# Minibinder design against a bacterial TfoX N-terminal domain-containing protein

Target sequence: MATKKKEKSGWPGYREDVVQLLDELFDGDDGIVRGQMMGHPSWYVLVGGKKKLFVSAWEHGITLKLSEELANEMFEEGRGRPFEPMGPGKAMKGWVYVDKPDLDEIRSEEEMIHAARDYVSGGQG

Starting binder: SEEERQEREIERLQRELAEILRARRRLSPDEAYRRMKRIADRMARVAPEVDPDVFEFKLAALYYAFLYPGQPVPQDFGDPRAARYVREVLRLAQ

Predicted complex (target, then binder):
Amino acid sequence: MATKKKEKSGWPGYREDVVQLLDELFDGDDGIVRGQMMGHPSWYVLVGGKKKLFVSAWEHGITLKLSEELANEMFEEGRGRPFEPMGPGKAMKGWVYVDKPDLDEIRSEEEMIHAARDYVSGGQG
Amino acid sequence: SEEERQEREIERLQRELAEILRARRRLSPDEAYRRMKRIADRMARVAPEVDPDVFEFKLAALYYAFLYPGQPVPQDFGDPRAARYVREVLRLAQ
């Protein structure tokens, strides 16, 4: 039976296979906490007792927080695009959206997912 | 105190956000976004101890509420203070 409000509202959803991928990636890592951000499964790294968000399962893939240098590299290589949850031209600074139909293409960004964790952990904020 | 001043400024900015939501019928989406973005940026400056990305996700949630009145808005931000701000803005806009 469908969830009417979520489907009718146009509010972005997420893919369960992506959630499973990220759960498996961080399984057993005591420094990583799974939570929620705006109804989306999200992963936080614990830094000095505070949670820092670095990746979320979002609509057709993931969005992750990277340094400007790495984000631009991903844009230039066609591996991701600016994260624009509020529509075109309304990008969230530093967030890269990886929306690939093939889960293996999302999995292949494991190095960048770890880079996102390291970025928010490193006090570059 | 400095904490009391910060709190009053955040409350004032919340009321400004609520006014934008109440003015939905008179504002275009782009104008509402620009006004909400300006307010979110001011909140980030007022509360520098809060992760700026929390204010960006709060902006997205409130912009969604502007576009789709009457629809539930997820309010789990991983930061209780951010969730409280969104709830309060939605309450004031009623």

All structures and effects here are computed predictions, and none has been checked by experiment.

Design 1. Y68Q replaces a binder loop tyrosine that only grazes the target's Ser9. Predicted binding is essentially unchanged, and the starting binder remains the working design. Gln68 makes no lasting contact with the target, so the ring probably contributes little.

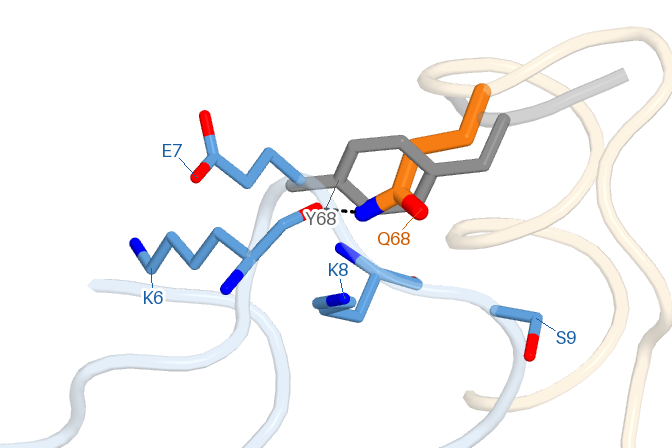
Y68Q beside target Lys6, Glu7, Lys8 and Ser9, with the old side chain in gray, the new one in orange and target residues in blue. Each close-up shows one of several predicted models, with close polar atoms joined by dashes; the description keeps to bonds found in a majority of the models.

Design 2. L59M changes a leucine in the binder's third helix that rests against target Met86. The mutation is predicted to make little difference and is not kept. Met59 meets the same residue, while binder Glu56 loses touch with target Met92. One nonpolar chain seems to serve as well as the other.

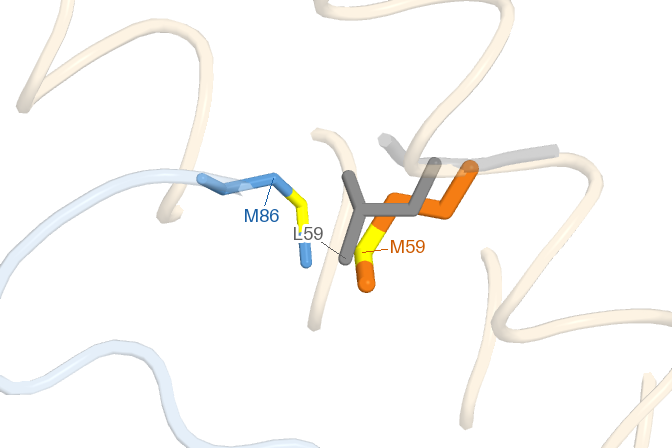
L59M with target Met86.

Design 3. L59F puts an aromatic ring in place of the same leucine next to target Met86. Again, predicted binding holds level, and Leu59 stays. Phe59 keeps the contact, and binder Asp76 gains contact with target Met38 and a hydrogen bond to the Gly39 backbone. Position 59 appears to accept nonpolar side chains of varied shape.

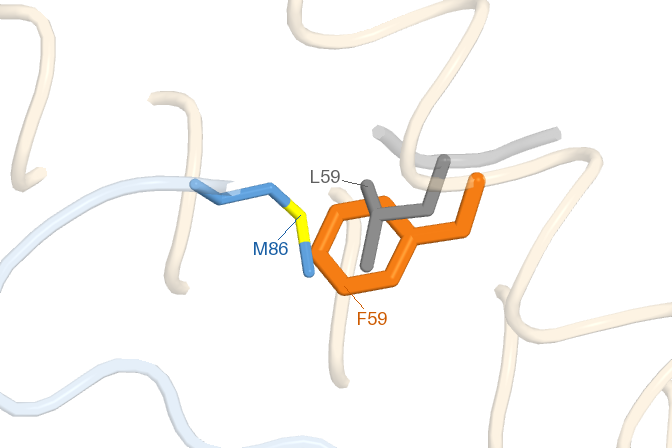
L59F with target Met86.

Design 4. A60V enlarges a third-helix alanine lying against target Met38 and Met86. This is predicted to improve binding and becomes the working design. Val60 keeps both methionines and also reaches target Pro85. Its extra methyl groups likely fill nonpolar space that alanine leaves open.

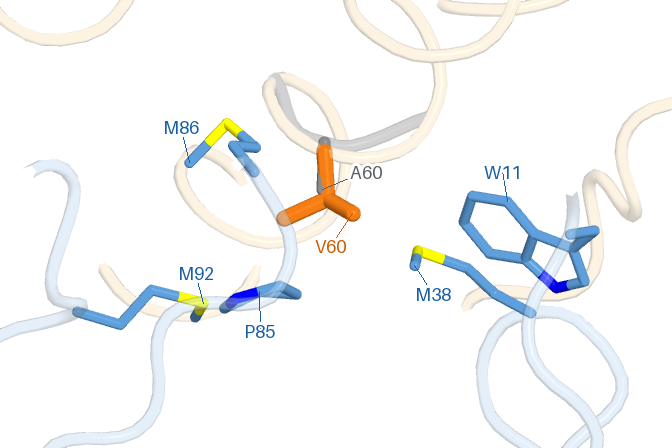
A60V among target Trp11, Met38, Pro85, Met86 and Met92.

Design 5. Q75G removes the side chain of a binder loop glutamine that has no persistent contact with the target. The predicted effect is negligible, and the mutation is dropped. Gly75 is no more engaged, suggesting that this side chain matters little to the interface.

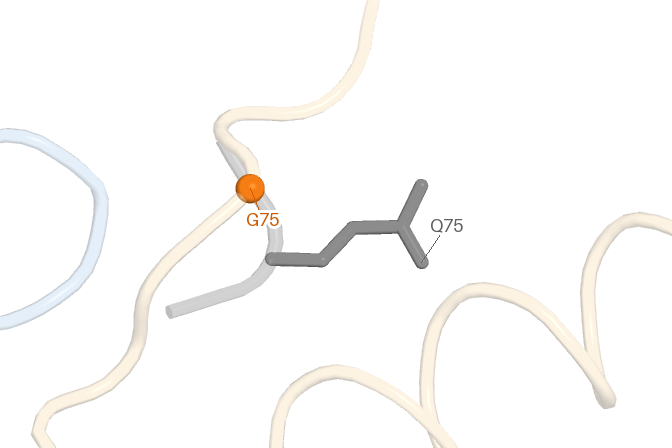
Q75G, with no target residue near enough to draw.

Design 6. A61Q lengthens a third-helix alanine that brushes target Trp11 and Met38. The binder is predicted to bind about as tightly as before, so Ala61 stays. Gln61 settles against Met38 and binder Gln71 meets target Ser9, but binder Asp76 loses its main-chain hydrogen bond with Met38. The gains and the loss may cancel.

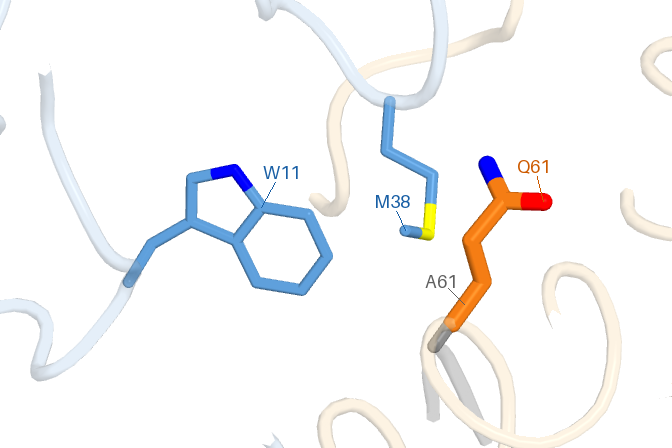
A61Q with target Trp11 and Met38.

Design 7. G78V adds a side chain to a binder loop glycine in marginal contact with target Gln36, Tyr44 and Lys51. There is no appreciable change in predicted binding, and the working design keeps glycine. Val78 does lie against Tyr44 and Lys51, but covering this more polar patch apparently earns little.

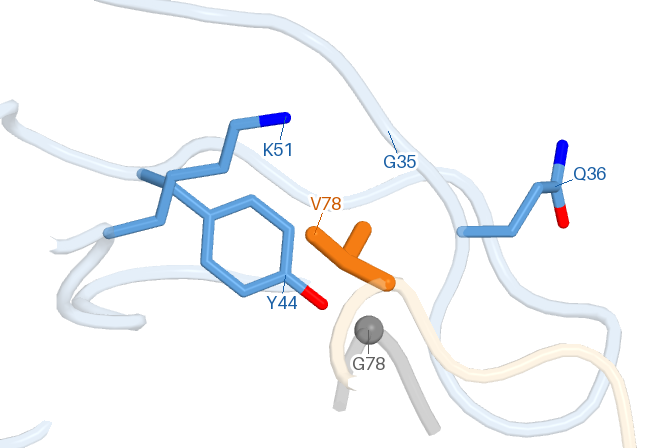
G78V near target Gly35, Gln36, Tyr44 and Lys51.

Design 8. F77L trims a binder loop phenylalanine that contacts target Met37 and Met38. The resulting binder is predicted to bind more tightly and takes over as the working design. Leu77 touches only Met38, and binder Phe57 loses its own contact with that methionine. These losses do not explain the gain, though a smaller side chain might let the loop sit more comfortably.

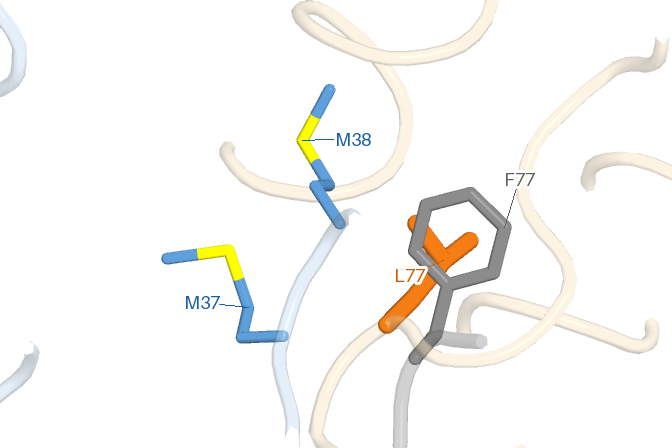
F77L with target Met37 and Met38.

Design 9. D76Y replaces a binder loop aspartate that lies against target Met37 and Met38 and hydrogen-bonds to the backbone of Met38 and Gly39. Predicted binding stays about the same, and Asp76 is retained. The binder docks differently, with Tyr76 making backbone hydrogen bonds to target Ser9, Gly10 and Trp11. Binder Phe57 gains target Trp58 and Phe83, and binder Lys58 gains Met38. Meanwhile, binder Val60 leaves Met38, Pro74 leaves Trp11, and Asp51 loses its salt bridge to target Lys52. The level result probably reflects a trade between arrangements, so it says little about the aspartate's value.

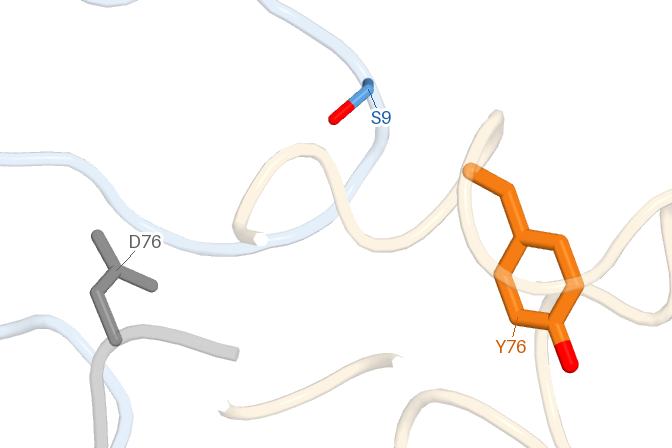
D76Y near target Ser9, with the old binder superimposed on the new pose.

Design 10. A32V enlarges an alanine in the binder's second helix that has no regular contact with the target. The mutation is predicted to impair binding and is discarded. Val32 does not engage the target either. Elsewhere, binder Phe57 gains target Phe83, and binder Asp76 loses its packing with Met38 and its side-chain hydrogen bonds to Met38 and Gly39, while gaining a main-chain bond to Gly39. The cause is probably indirect, perhaps crowding within the binder or valine's poorer fit to a helix.

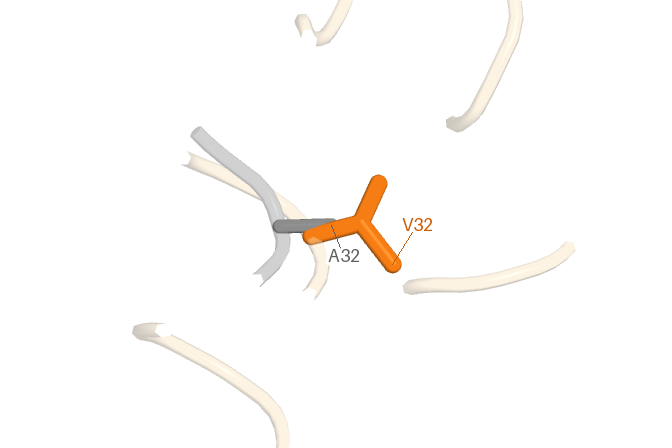
A32V, with no target residue within drawing range.

Design 11. D53E extends a third-helix aspartate that sits against target Lys65 and Trp95, forming a salt bridge with the lysine and a hydrogen bond with the tryptophan. This version is predicted to bind more weakly, so Asp53 stays. Glu53 still touches Trp95 but loses both polar interactions, and a new contact between binder Ala61 and target Met38 does not compensate. Since the charge is the same, the extra methylene likely carries the carboxylate out of position.

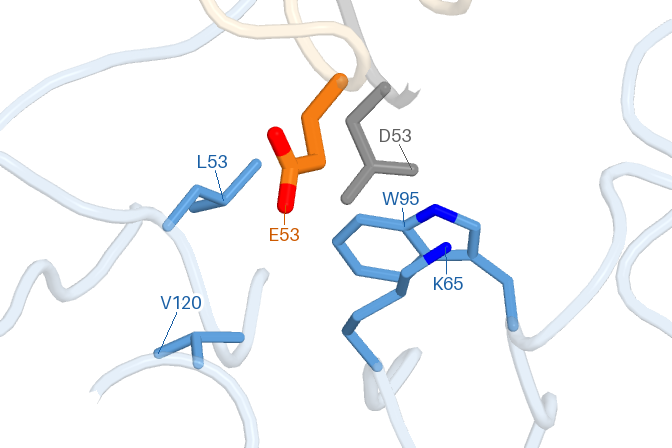
D53E with target Leu53, Lys65, Trp95 and Val120.

Design 12. F57Q swaps out a third-helix phenylalanine nestled among target Met37, Leu53, Met92 and Trp95. It is predicted to impair binding severely and is not carried forward. Gln57 only skims Met38 and Leu53, and binder Asp53 loses its hydrogen bond to Trp95. A smaller, polar side chain presumably leaves this hydrophobic pocket unfilled and may unsettle the neighboring aspartate.

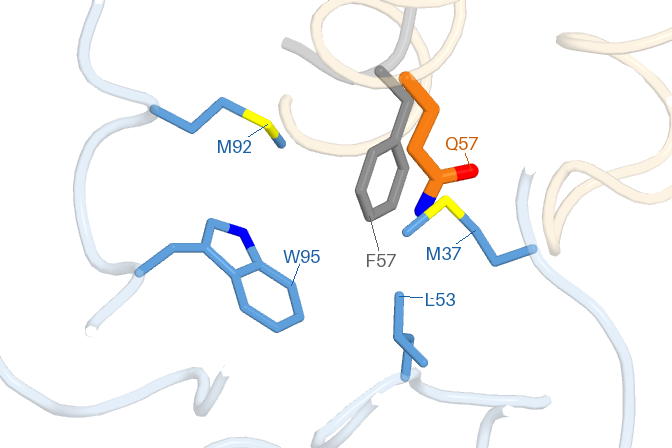
F57Q among target Met37, Leu53, Met92 and Trp95.

Design 13. Y64M replaces a third-helix tyrosine that contacts target Trp11 and Met38 and hydrogen-bonds to the Pro85 backbone. Tighter binding is predicted, and Met64 joins the working design. It keeps Trp11 and reaches target Met86, giving up Met38 and the hydrogen bond. A flexible nonpolar chain may fit this surface better than a rigid ring with a hydroxyl.

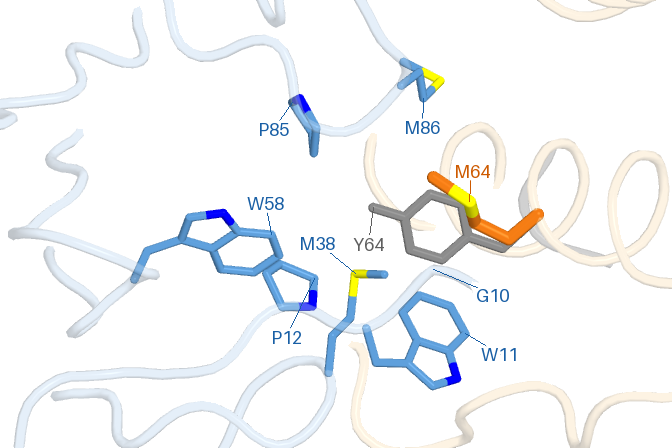
Y64M with nearby target residues, including Trp11, Met38, Pro85 and Met86.

Design 14. E56Q neutralizes a third-helix glutamate that makes only glancing contact with target Met92. The change is predicted to improve binding and enters the working design. Gln56 lies against target Met92 and Lys93 and hydrogen-bonds to the Lys93 backbone. Unlike a carboxylate, its amide can donate to a backbone carbonyl and is cheaper to shield from water, which likely accounts for the gain.

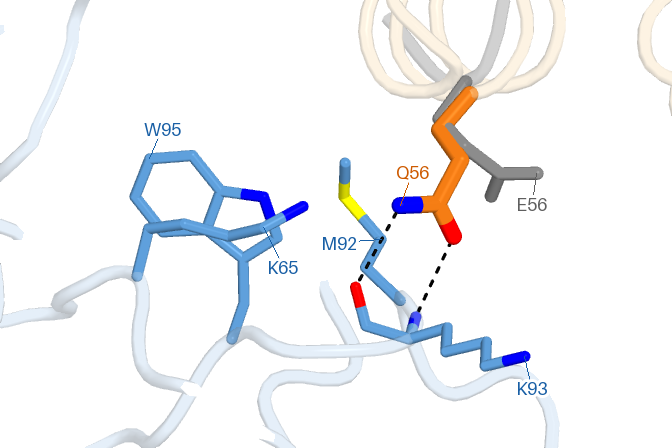
E56Q with target Lys65, Met92, Lys93 and Trp95.

Design 15. P74Y replaces a binder loop proline that rests on target Trp11 and Met38. Weaker binding is predicted, and the proline stays. Tyr74 keeps both contacts and adds target Gly39, but binder Asp76 loses its packing with Met37 and Met38 and its side-chain hydrogen bond to the Met38 backbone. Proline's rigidity may help hold the loop in place, or the tyrosine may simply be too bulky.

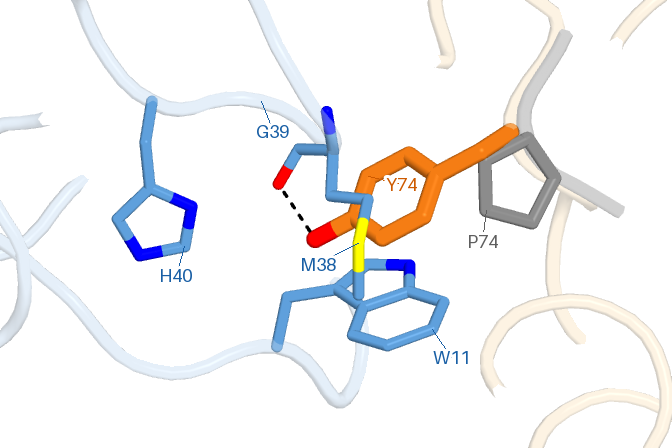
P74Y with target Trp11, Met38, Gly39 and His40.

Design 16. Y63W enlarges a third-helix tyrosine lying against target Met86 and Lys90. Predicted binding hardly moves, and the mutation is not adopted. Trp63 meets the same residues, so tyrosine probably covers the available surface already.

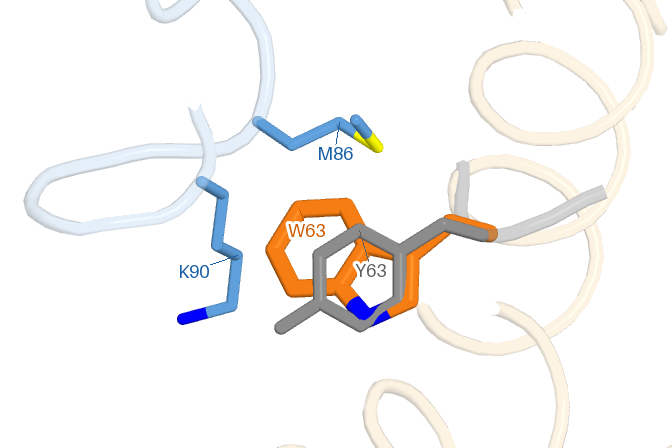
Y63W with target Met86 and Lys90.

The best design overall is design 14, which carries E56Q/A60V/Y64M/F77L. It is predicted to bind much more tightly than the starting binder, and its interface is modelled with confidence.

Final binder: SEEERQEREIERLQRELAEILRARRRLSPDEAYRRMKRIADRMARVAPEVDPDVFQFKLVALYMAFLYPGQPVPQDLGDPRAARYVREVLRLAQ

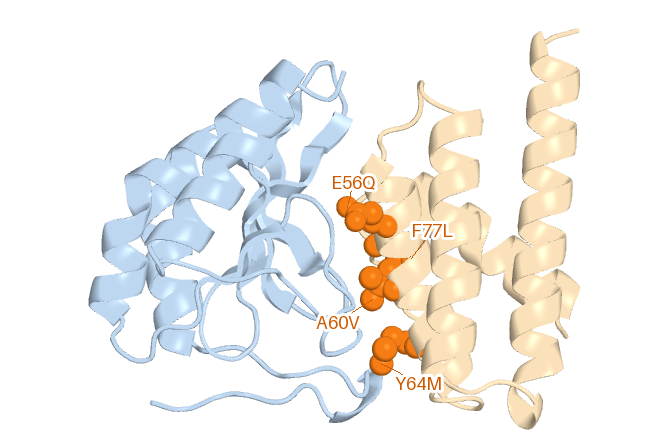
The final complex, with the target in pale blue, the binder in pale orange and side chains that differ from the start as orange spheres.

The predictions favor a binder whose third helix covers the target's methionine-rich surface with well-fitted nonpolar side chains. Binder Phe57 fills the pocket formed by target Met37, Leu53, Met92 and Trp95. Valine at binder position 60 is favored over alanine beside target Met38, Pro85 and Met86, and methionine at 64 over tyrosine beside target Trp11. Binder positions 59 and 63, against Met86, tolerate the other hydrophobic or aromatic residues tried, without gain.

Among the polar contacts, the predictions favor a short aspartate at binder position 53, paired with target Lys65 and Trp95, and a neutral amide at 56 for the target's Lys93 backbone. In the binder loop beside target Met38, they favor proline at 74 and leucine at 77, with Asp76 bonding to the target backbone, although tyrosine there does about as well in a different arrangement.

The changes to avoid, on these predictions, are a polar replacement for Phe57, a longer acid at 53, tyrosine at 74 and valine at 32, even though that last position lies away from the target. The mutations tried at binder positions 61, 68, 75 and 78 bring no predicted benefit.